# Heavy-chain variants of an antibody Fv against a DUF3006 domain-containing protein

The target was a DUF3006 domain-containing protein from Bacillota.

Target sequence: MKGIIDRFEGQFAIVELDDGEIVNVPKIRMPSDAEEGMVIDIDETITINYKETEIRKTENDSLAKELWED

Starting design: VH: EVQLLESGGGLVQPGGSLRLSCAASGFTFKLYLMSWVRQAPGKGLEWVSSIELLWIDTYYADSVKGRFTISRDNSKNTLYLQMNSLRAEDTAVYYCARGVYYPGTGGVLLDVWGQGTTVTVSS VL: QAVLTQPASLSASPGASASLTCTLRSGINVGDYDIYWYQQKPGSPPQYLLRYYSDSDKQQGSGVPSRFSGSKDASANAGILLISGLQSEDEADYYCMIYLDNRSVFGGGTKLTVL

In silico complex, binder last:
């Protein structure tokens, strides 16, 4: 299952799951290189999905360029 | 809707064993802290045990350490409590509860409770 | 000494207010903790009422009437549940809880009687 790191608050990562559910995950359970906006895979452990993170960054950059082309 | 349903309670002799189950639905079970809380007849609420999200970290009340084992099967959305070496004072209604972290304070709310399953330890 | 102490019983009249206290053990400062409150009626599981940390950081449980409110008395080292405009259905057992050292610690409970 996948989620997106929305932000960090205190000792927690605030994660939005694919179905829109918001969960608060202790930071110590996150990969050490976890950052806001990253896509994570949630199975037996939590790992960063670097491929999906880059795809999402590319899509967001394209949308931002379209909004600013005026 | 979030639902928790306990089962496995019954009548058992002192020194016996029981395994309680809690079936969860309506939420991503593996990402929540889960707890067992019990209530002896005519008495107050007593926290028994908790198990962390995704992990094997477990916590126990002193009254049950070494006798009870909490576990979870995240593929079946089920929480368990293995109770060994049962005593008369373990007689209670056992509730399953879902824990929600409050990041700013580090607190945990037990927000959803099951209906409970009754354990009676008697000769 | 118990971590949380609640009076065993309290009586109040319909329409009045009840102030239920939850006193923390010496050495545990009420200002550092969320105070969670639960209502329990006979034959039913406890139900979450509200959380109080501060006036700017609190939460009402879903469907819980606004006549239920939380506060803290720092000088008494206590959490407080205030129930105003008491109704007969408010007759129940009330528990406070804090999360301390990876444990959910409950008070002994207060039986509220509405006469």
């Amino acid at each position: 299952m996948k989620g997106i790191i929305d932000r960090f608050e205190g000792q927690f990562a605030i994660v939005e799951l694919d179905d829109g559910e918001i969960v608060n995950v202790p930071k110590i359970r996150m990969p050490s290189d976890a950052e806001e906006g990253m896509v994570i895979d949630i199975d037996e452990t939590i790992t960063i999905n670097y491929k999906e993170t880059e795809i999402r960054k590319t899509e967001n950059d394209s949308l931002a360029k379209e909004l600013w082309e005026d | 809707e979030v639902q928790l349903l306990e089962s496995g309670g019954g009548l058992v002799q002192p020194g016996g064993s029981l395994r309680l189950s809690c079936a969860a639905s309506g939420f991503t079970f593996k990402l929540y802290l889960m707890s067992w809380v019990r209530q002896a007849p005519g008495k107050g609420l007593e926290w028994v045990s908790s198990i962390e999200l995704l992990w094997i970290d477990t916590y126990y009340a002193d009254s049950v350490k070494g006798r009870f084992t909490i576990s979870r099967d995240n593929s079946k959305n089920t929480l368990y409590l293995q109770m060994n070496s049962l005593r008369a004072e373990d007689t209670a209604v056992y509730y399953c509860a879902r824990g929600v972290y409050y990041p700013g304070t580090g607190g945990v709310l037990l927000d959803v409770w099951g209906q409970g399953t009754t354990v009676t330890v008697s000769s | 000494q118990a971590v949380l102490t609640q009076p065993a019983s309290l009586s109040a009249s319909p329409g009045a207010s009840a102030s239920l206290t939850c006193t923390l053990r010496s050495g545990i400062n009420v200002g550092d903790y969320d105070i969670y409150w639960y209502q329990q009626k006979p034959g039913s599981p406890p139900q979450y009422l509200l959380r109080y940390y501060s006036d700017s950081d609190k939460q009402q449980g879903s469907g819980v009437p606004s006549r239920f409110s939380g506060s803290k008395d720092a000088s008494a080292n206590a959490g407080i549940l205030l129930i105003s405009g008491l109704q007969s259905e408010d007759e129940a057992d009330y528990y406070c809880m804090i999360y301390l050292d990876n444990r959910s610690v409950f008070g002994g409970g207060t039986k509220l009687t509405v006469l």

Every structure and binding outcome described here was computed, not measured in an experiment.

## Step 1: heavy-chain Phe27→Asp

Phe27→Asp, in CDR-H1 (residues are numbered sequentially along each chain), was expected to reduce affinity, so the starting design remained the running best. Neither version could be placed reliably on the target, which left no contacts to explain the result.

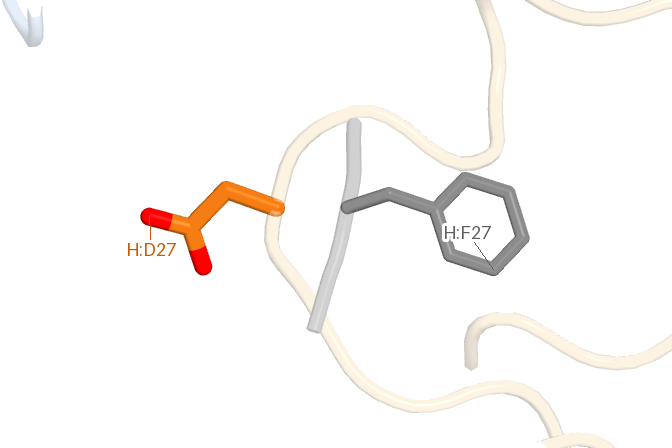
Heavy-chain Phe27→Asp, with the old binder laid onto the new pose, the old side chain gray and the new one orange; target residues, blue in close-ups, are too distant to appear. In every panel, a dashed line is a polar contact in that particular model; the description keeps to bonds found in a majority of the models.

## Step 2: heavy-chain Lys30→Ala

With Lys30→Ala in CDR-H1, the antibody was less likely to bind, by the model, and the mutation was dropped. It cut a long, positively charged side chain back to a methyl group. The binding pose was uncertain before and after, so no particular interaction could be blamed.

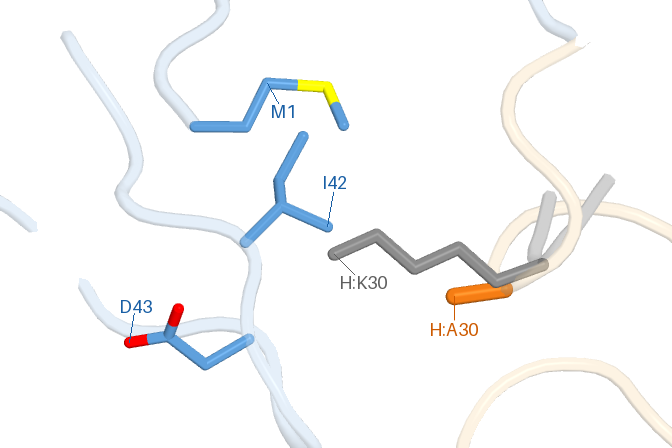
Heavy-chain Lys30→Ala, with target Met1, Ile42 and Asp43.

## Step 3: heavy-chain Leu31→Lys

Leu31→Lys was expected to reduce affinity and was not kept. It put a charge where CDR-H1 had a hydrophobic side chain, but without a dependable pose for either design the cause remained unclear.

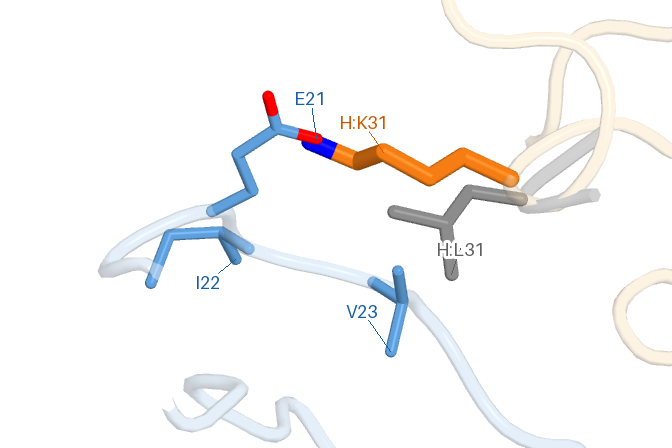
Heavy-chain Leu31→Lys, with the old binder laid onto the new pose, beside target Glu21, Ile22 and Val23.

## Step 4: heavy-chain Trp55→Asp

Trp55→Asp, in CDR-H2, made the antibody far more likely to bind, by the model, and this variant became the running best. With tryptophan there had been no reliable pose. Now there was one, in which Asp55 lay against target Arg29 and formed a salt bridge with it. A carboxylate complements arginine's guanidinium group in both charge and hydrogen bonding, so this pair plausibly helped anchor the loop.

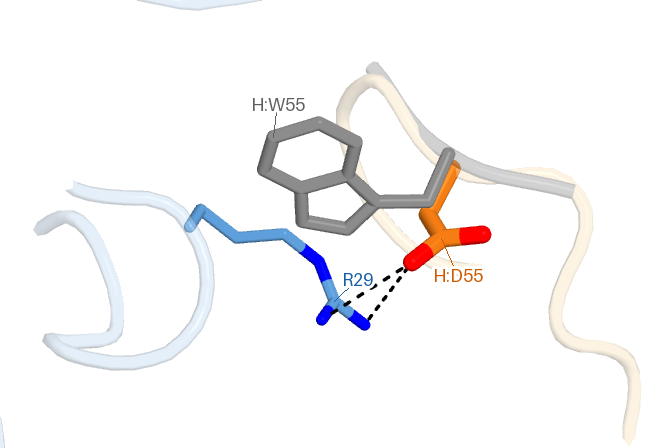
Heavy-chain Trp55→Asp, with target Arg29.

## Step 5: heavy-chain Asp55→Tyr

Asp55→Tyr was expected to reduce affinity sharply, and the aspartate stayed. The salt bridge and packing with target Arg29 disappeared, and tyrosine found no lasting contact in their place. Aromatic rings can stack against arginine, but here neither tyrosine nor the original tryptophan appeared able to stand in for a negative charge.

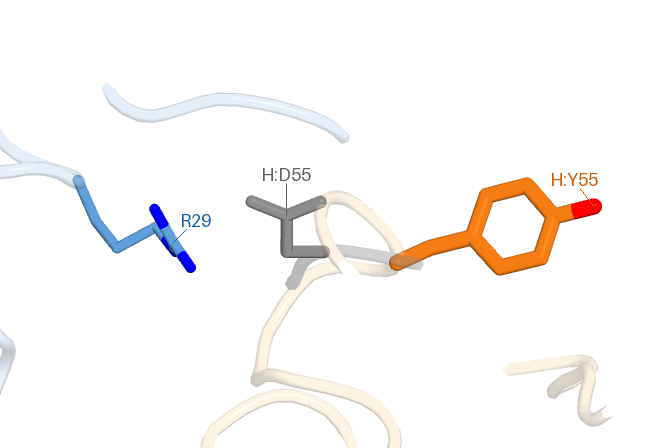
Heavy-chain Asp55→Tyr, with target Arg29.

## Step 6: heavy-chain Thr28→Gln

By the model, the Thr28→Gln variant was less likely to bind than the running best and was set aside. In CDR-H1, threonine had rested against target Met1 and Leu17 and hydrogen-bonded to target Glu21. Glutamine kept that packing, added packing on Glu21 and a hydrogen bond to target Asp19, and bonded to Glu21 through the backbone instead. These contacts did not explain the decline, although holding a longer, more flexible side chain in place may have carried a cost.

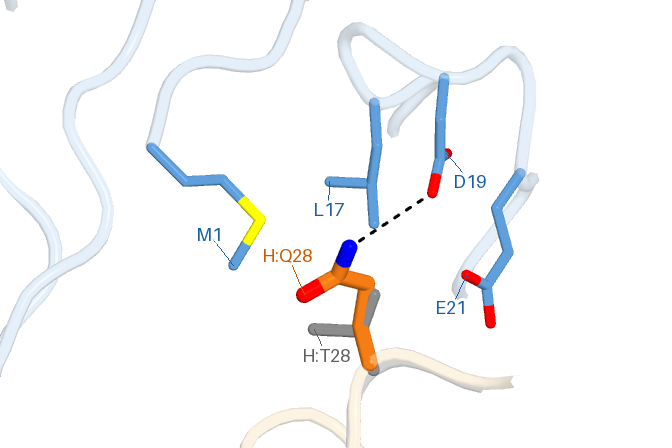
Heavy-chain Thr28→Gln, with target Met1, Leu17, Asp19 and Glu21.

## Step 7: heavy-chain Pro103→Phe

Lower affinity was expected from Pro103→Phe in CDR-H3, so proline was retained. Its ring had sat against target Glu9, Phe12, Ile14 and Asn24. Phenylalanine lost Asn24 while keeping the others. Proline's compact shape and restricted backbone may have suited this patch better than a large hydrophobic group did.

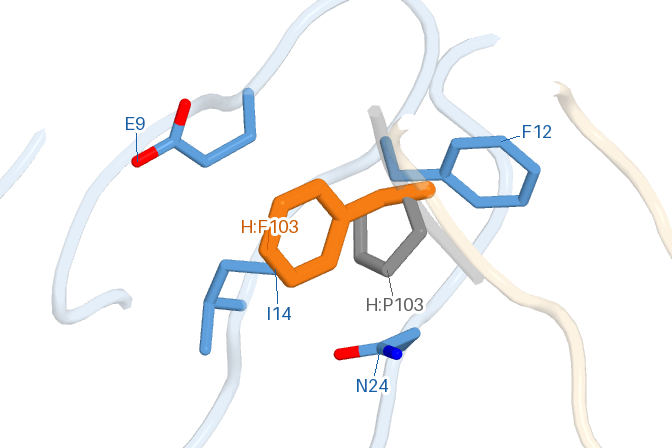
Heavy-chain Pro103→Phe, with target Glu9, Phe12, Ile14 and Asn24.

## Step 8: heavy-chain Tyr101→His

Tyr101→His left the antibody far less likely to bind, by the model, and was discarded. This CDR-H3 tyrosine had packed against target Phe12 and Pro26 and made a backbone hydrogen bond to target Asn24. With histidine, the complex had no trustworthy pose. The smaller, more polar ring probably offered too little surface to those hydrophobic partners.

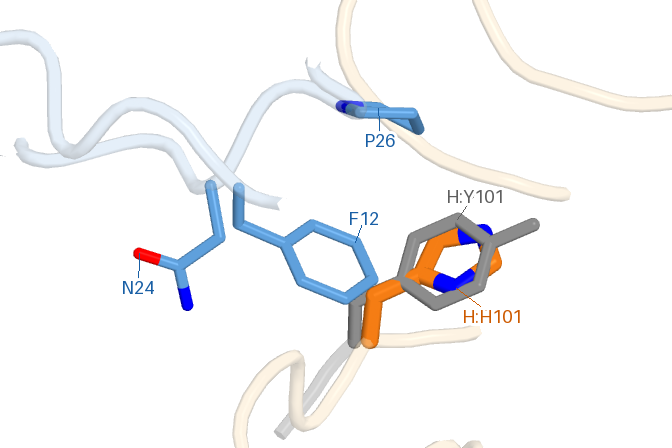
Heavy-chain Tyr101→His, with the variant laid onto the earlier design's pose, beside target Phe12, Asn24 and Pro26.

## Step 9: heavy-chain Asp55→Gly

Asp55→Gly was expected to reduce affinity greatly, and the running best was unchanged. Glycine removed the side chain that had paired with target Arg29, and the antibody could no longer be placed with confidence. Since both tiny and bulky residues fared poorly here, the gain in step 4 probably came from aspartate's own chemistry rather than simply from removing tryptophan's bulk.

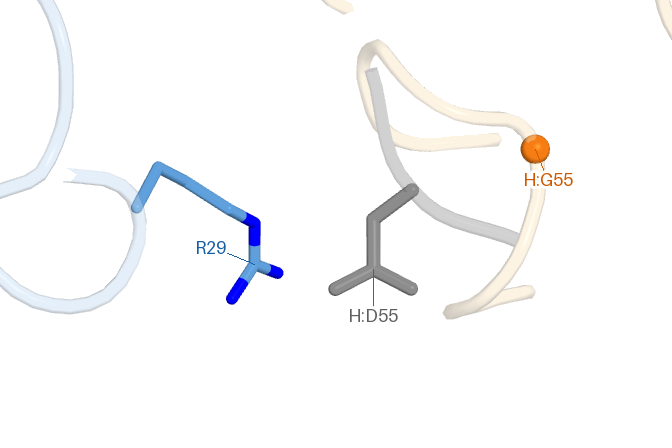
Heavy-chain Asp55→Gly, with the variant laid onto the earlier design's pose, beside target Arg29.

## Step 10: heavy-chain Tyr101→Pro

The model rated the Tyr101→Pro variant much less likely to bind, and it was dropped. The pose that had set tyrosine against target Phe12 and Pro26 gave way to an uncertain one. Proline has neither an aromatic ring nor a backbone NH, and it restricts loop shape, so it may have disturbed both the packing and the backbone hydrogen bond to target Asn24.

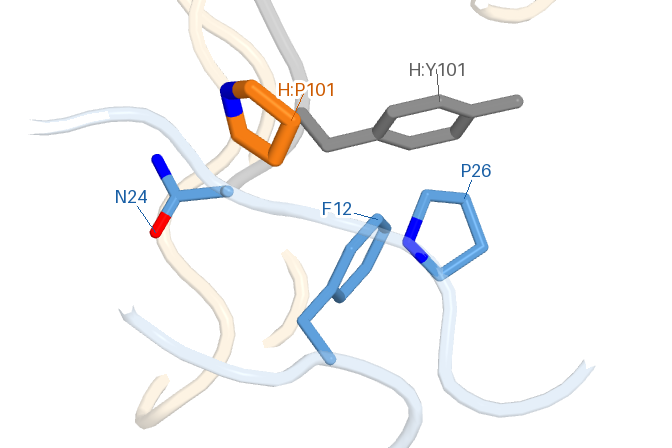
Heavy-chain Tyr101→Pro, with target Phe12, Asn24 and Pro26.

## Step 11: heavy-chain Tyr101→Gln

A large reduction in affinity was expected from Tyr101→Gln, so tyrosine stayed. No reliable pose remained, although glutamine could in principle make the same backbone hydrogen bond to target Asn24. Together with histidine and proline, it suggested that the broad aromatic surface against target Phe12 and Pro26 was hard to replace.

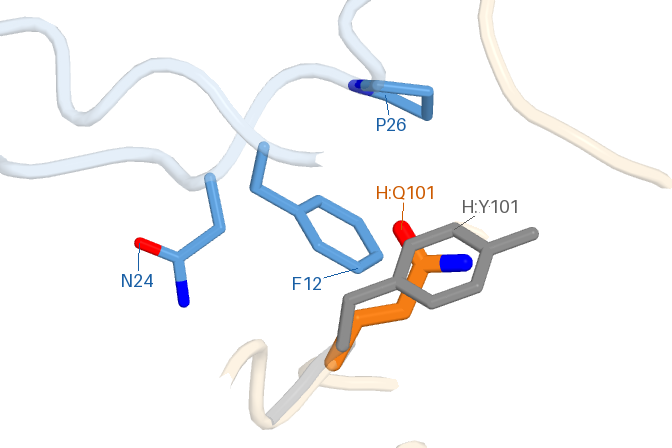
Heavy-chain Tyr101→Gln, with target Phe12, Asn24 and Pro26.

## Step 12: heavy-chain Phe27→Asn

Phe27→Asn made binding less likely, by the model, and was not carried forward. Phenylalanine had only grazed target Glu21, and asparagine only grazed target Met1. Elsewhere, heavy-chain Thr28 gained packing on target Glu21, and heavy-chain Leu53 on target Val25 and Arg29, so the contacts did not account for the loss. As aspartate had also fared worse here, phenylalanine may have supported the shape of CDR-H1 from within.

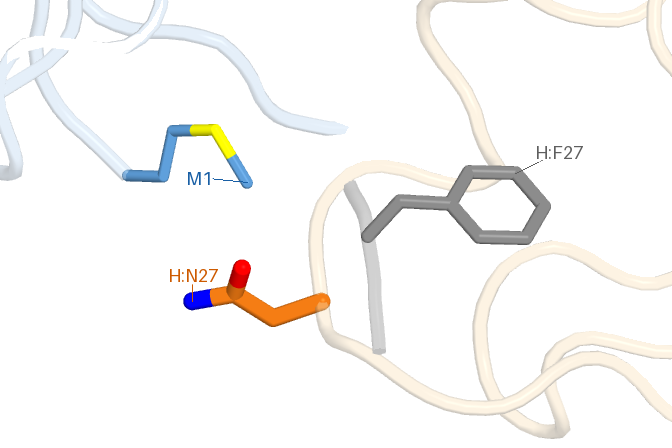
Heavy-chain Phe27→Asn, with the old binder laid onto the new pose, beside target Met1.

## Step 13: heavy-chain Leu31→Tyr

Leu31→Tyr was expected to reduce affinity steeply and was rejected. In the running best, leucine nestled against a hydrophobic patch formed by target Leu17, Val23 and Ile42. With tyrosine, the pose became unreliable. Either the larger ring or its polar hydroxyl could have been a poor match for that patch.

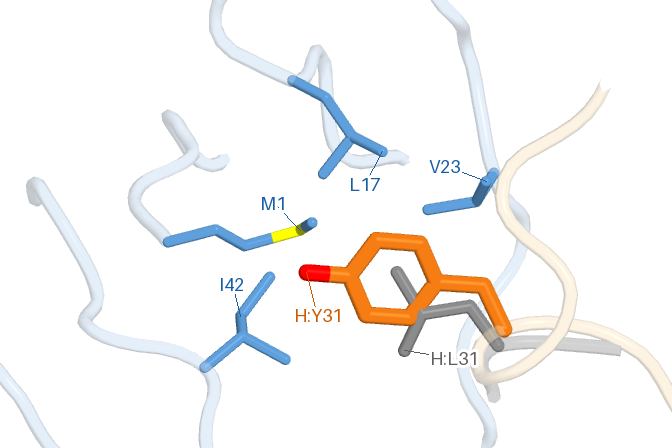
Heavy-chain Leu31→Tyr, with the variant laid onto the earlier design's pose, beside target Met1, Leu17, Val23 and Ile42.

## Step 14: heavy-chain Leu31→Phe

With Leu31→Phe, the antibody was far less likely to bind, by the model, and leucine was kept. No dependable pose replaced the one in which leucine met target Leu17, Val23 and Ile42. Phenylalanine is hydrophobic and lacks tyrosine's hydroxyl, which pointed to size and shape as the likely difficulty for both rings.

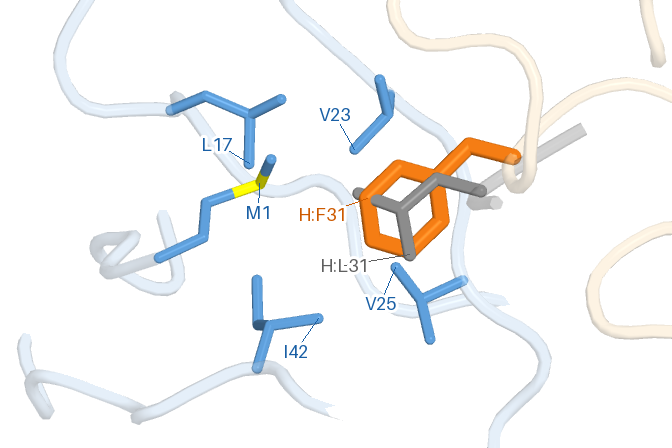
Heavy-chain Leu31→Phe, with target Met1, Leu17, Val23, Val25 and Ile42.

## Step 15: heavy-chain Ile56→Gly

Ile56→Gly, in CDR-H2, was expected to enhance affinity and joined Asp55 in the running best. Isoleucine had made no consistent target contact, and glycine merely brushed target Arg29. A salt bridge from heavy-chain Asp57 to that arginine was lost, so the contacts did not explain the gain. Glycine's backbone freedom may have let the loop turn more easily next to Asp55.

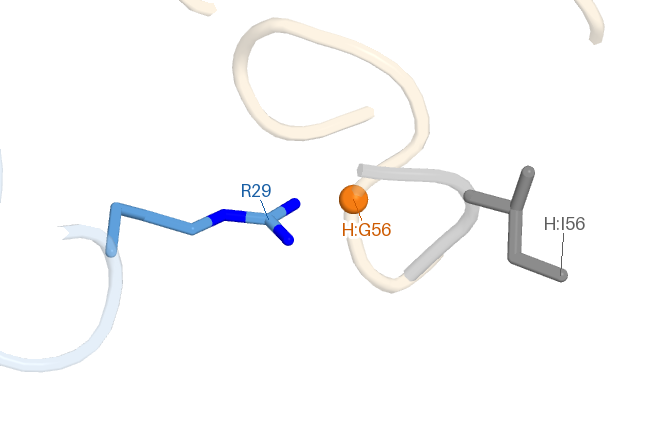
Heavy-chain Ile56→Gly, with target Arg29.

## Step 16: heavy-chain Leu53→Val

By the model, Leu53→Val in CDR-H2 made the antibody less likely to bind, and it was not adopted. Both residues packed against target Pro26 and Arg29, but valine lost the backbone hydrogen bond to Arg29. Being shorter and branched closer to the main chain, it may have shifted the loop out of position for that bond.

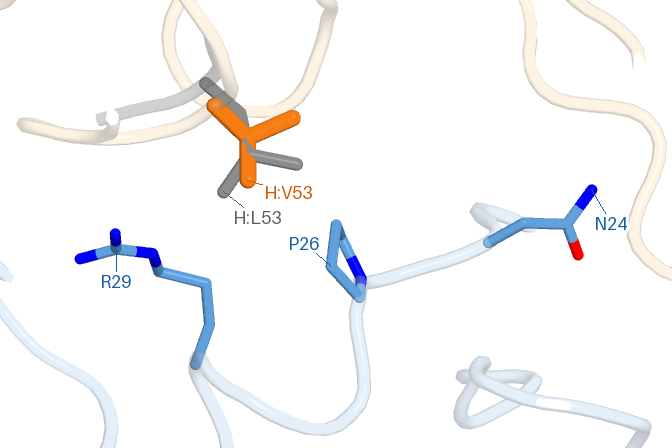
Heavy-chain Leu53→Val, with target Asn24, Pro26 and Arg29.

## Step 17: heavy-chain Pro103→Val

Pro103→Val was expected to reduce affinity, leaving the running best as it was. Valine still lay against target Glu9, Phe12 and Asn24, but no longer against Ile14. Like phenylalanine, it covered only part of the patch, consistent with proline providing a particular fit or loop shape.

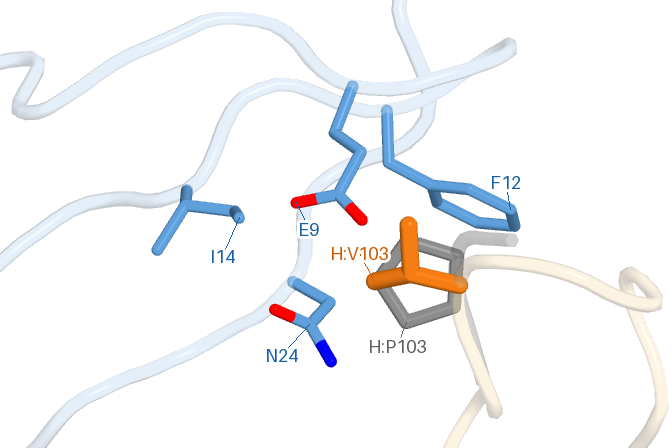
Heavy-chain Pro103→Val, with target Glu9, Phe12, Ile14 and Asn24.

## Step 18: heavy-chain Gly104→Ser

The Gly104→Ser variant was more likely to bind, by the model, and became the running best. Both residues made only glancing contact with target Glu9, so no new interaction explained the improvement. Serine allows fewer backbone conformations than glycine and may have steadied CDR-H3.

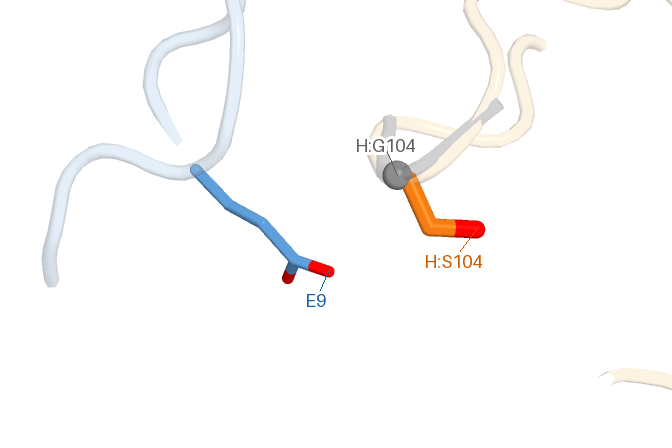
Heavy-chain Gly104→Ser, with target Glu9.

## Heavy-chain Trp55→Asp, Ile56→Gly and Gly104→Ser together

The best design overall carried these three heavy-chain mutations, with the light-chain sequence unchanged. By the model, it was far more likely to bind than the starting design, although its interface was predicted with only moderate confidence.

Final design: VH: EVQLLESGGGLVQPGGSLRLSCAASGFTFKLYLMSWVRQAPGKGLEWVSSIELLDGDTYYADSVKGRFTISRDNSKNTLYLQMNSLRAEDTAVYYCARGVYYPSTGGVLLDVWGQGTTVTVSS VL: QAVLTQPASLSASPGASASLTCTLRSGINVGDYDIYWYQQKPGSPPQYLLRYYSDSDKQQGSGVPSRFSGSKDASANAGILLISGLQSEDEADYYCMIYLDNRSVFGGGTKLTVL

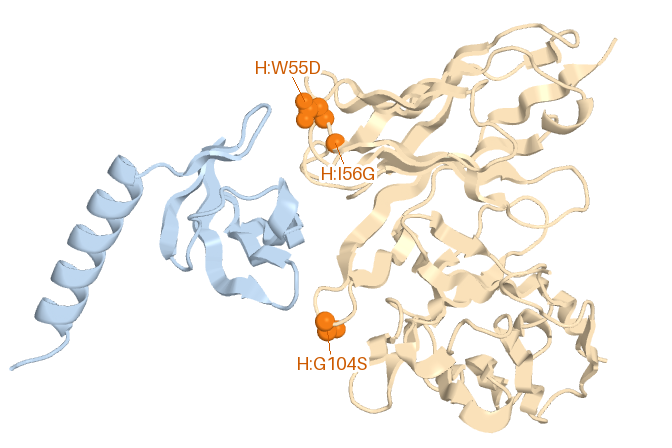
The whole final complex, with the target pale blue, the binder pale orange and the side chains that differ from the start as orange spheres.

## What the predictions favored for this target

Heavy-chain loops carried the modelled interface, largely across the target's strands. In CDR-H2, the predictions strongly favored a negatively charged aspartate at position 55, facing the target's helical Arg29, over an aromatic residue or glycine. They preferred leucine to valine at position 53, against target Pro26, and glycine to isoleucine at position 56. Heavy-chain Leu54 packed against target Arg29 and Ile46 but was never varied.

In CDR-H1, they favored an aliphatic leucine at position 31 for target Leu17, Val23 and Ile42, and disfavored aromatic rings or lysine there. At position 28, a short, hydrogen-bonding threonine near target Glu21 did better than glutamine. Heavy-chain Lys30, which in the final model bonded to the backbone of target Ile42, had done better than alanine in the starting design. Heavy-chain Tyr32, also never varied, bonded to target Glu21 and lay against target Val23.

In CDR-H3, the predictions favored a large aromatic tyrosine at position 101, against target Phe12 and Pro26, where histidine, proline and glutamine were all costly. A compact proline at position 103 suited the patch around target Phe12 and Ile14 better than phenylalanine or valine, and serine was preferred to glycine at position 104.

The predictions also argued against judging a mutation by its contacts alone. Small polar replacements for heavy-chain Phe27 were disfavored even though it hardly met the target, while heavy-chain positions 56 and 104 improved the design with almost no direct contact.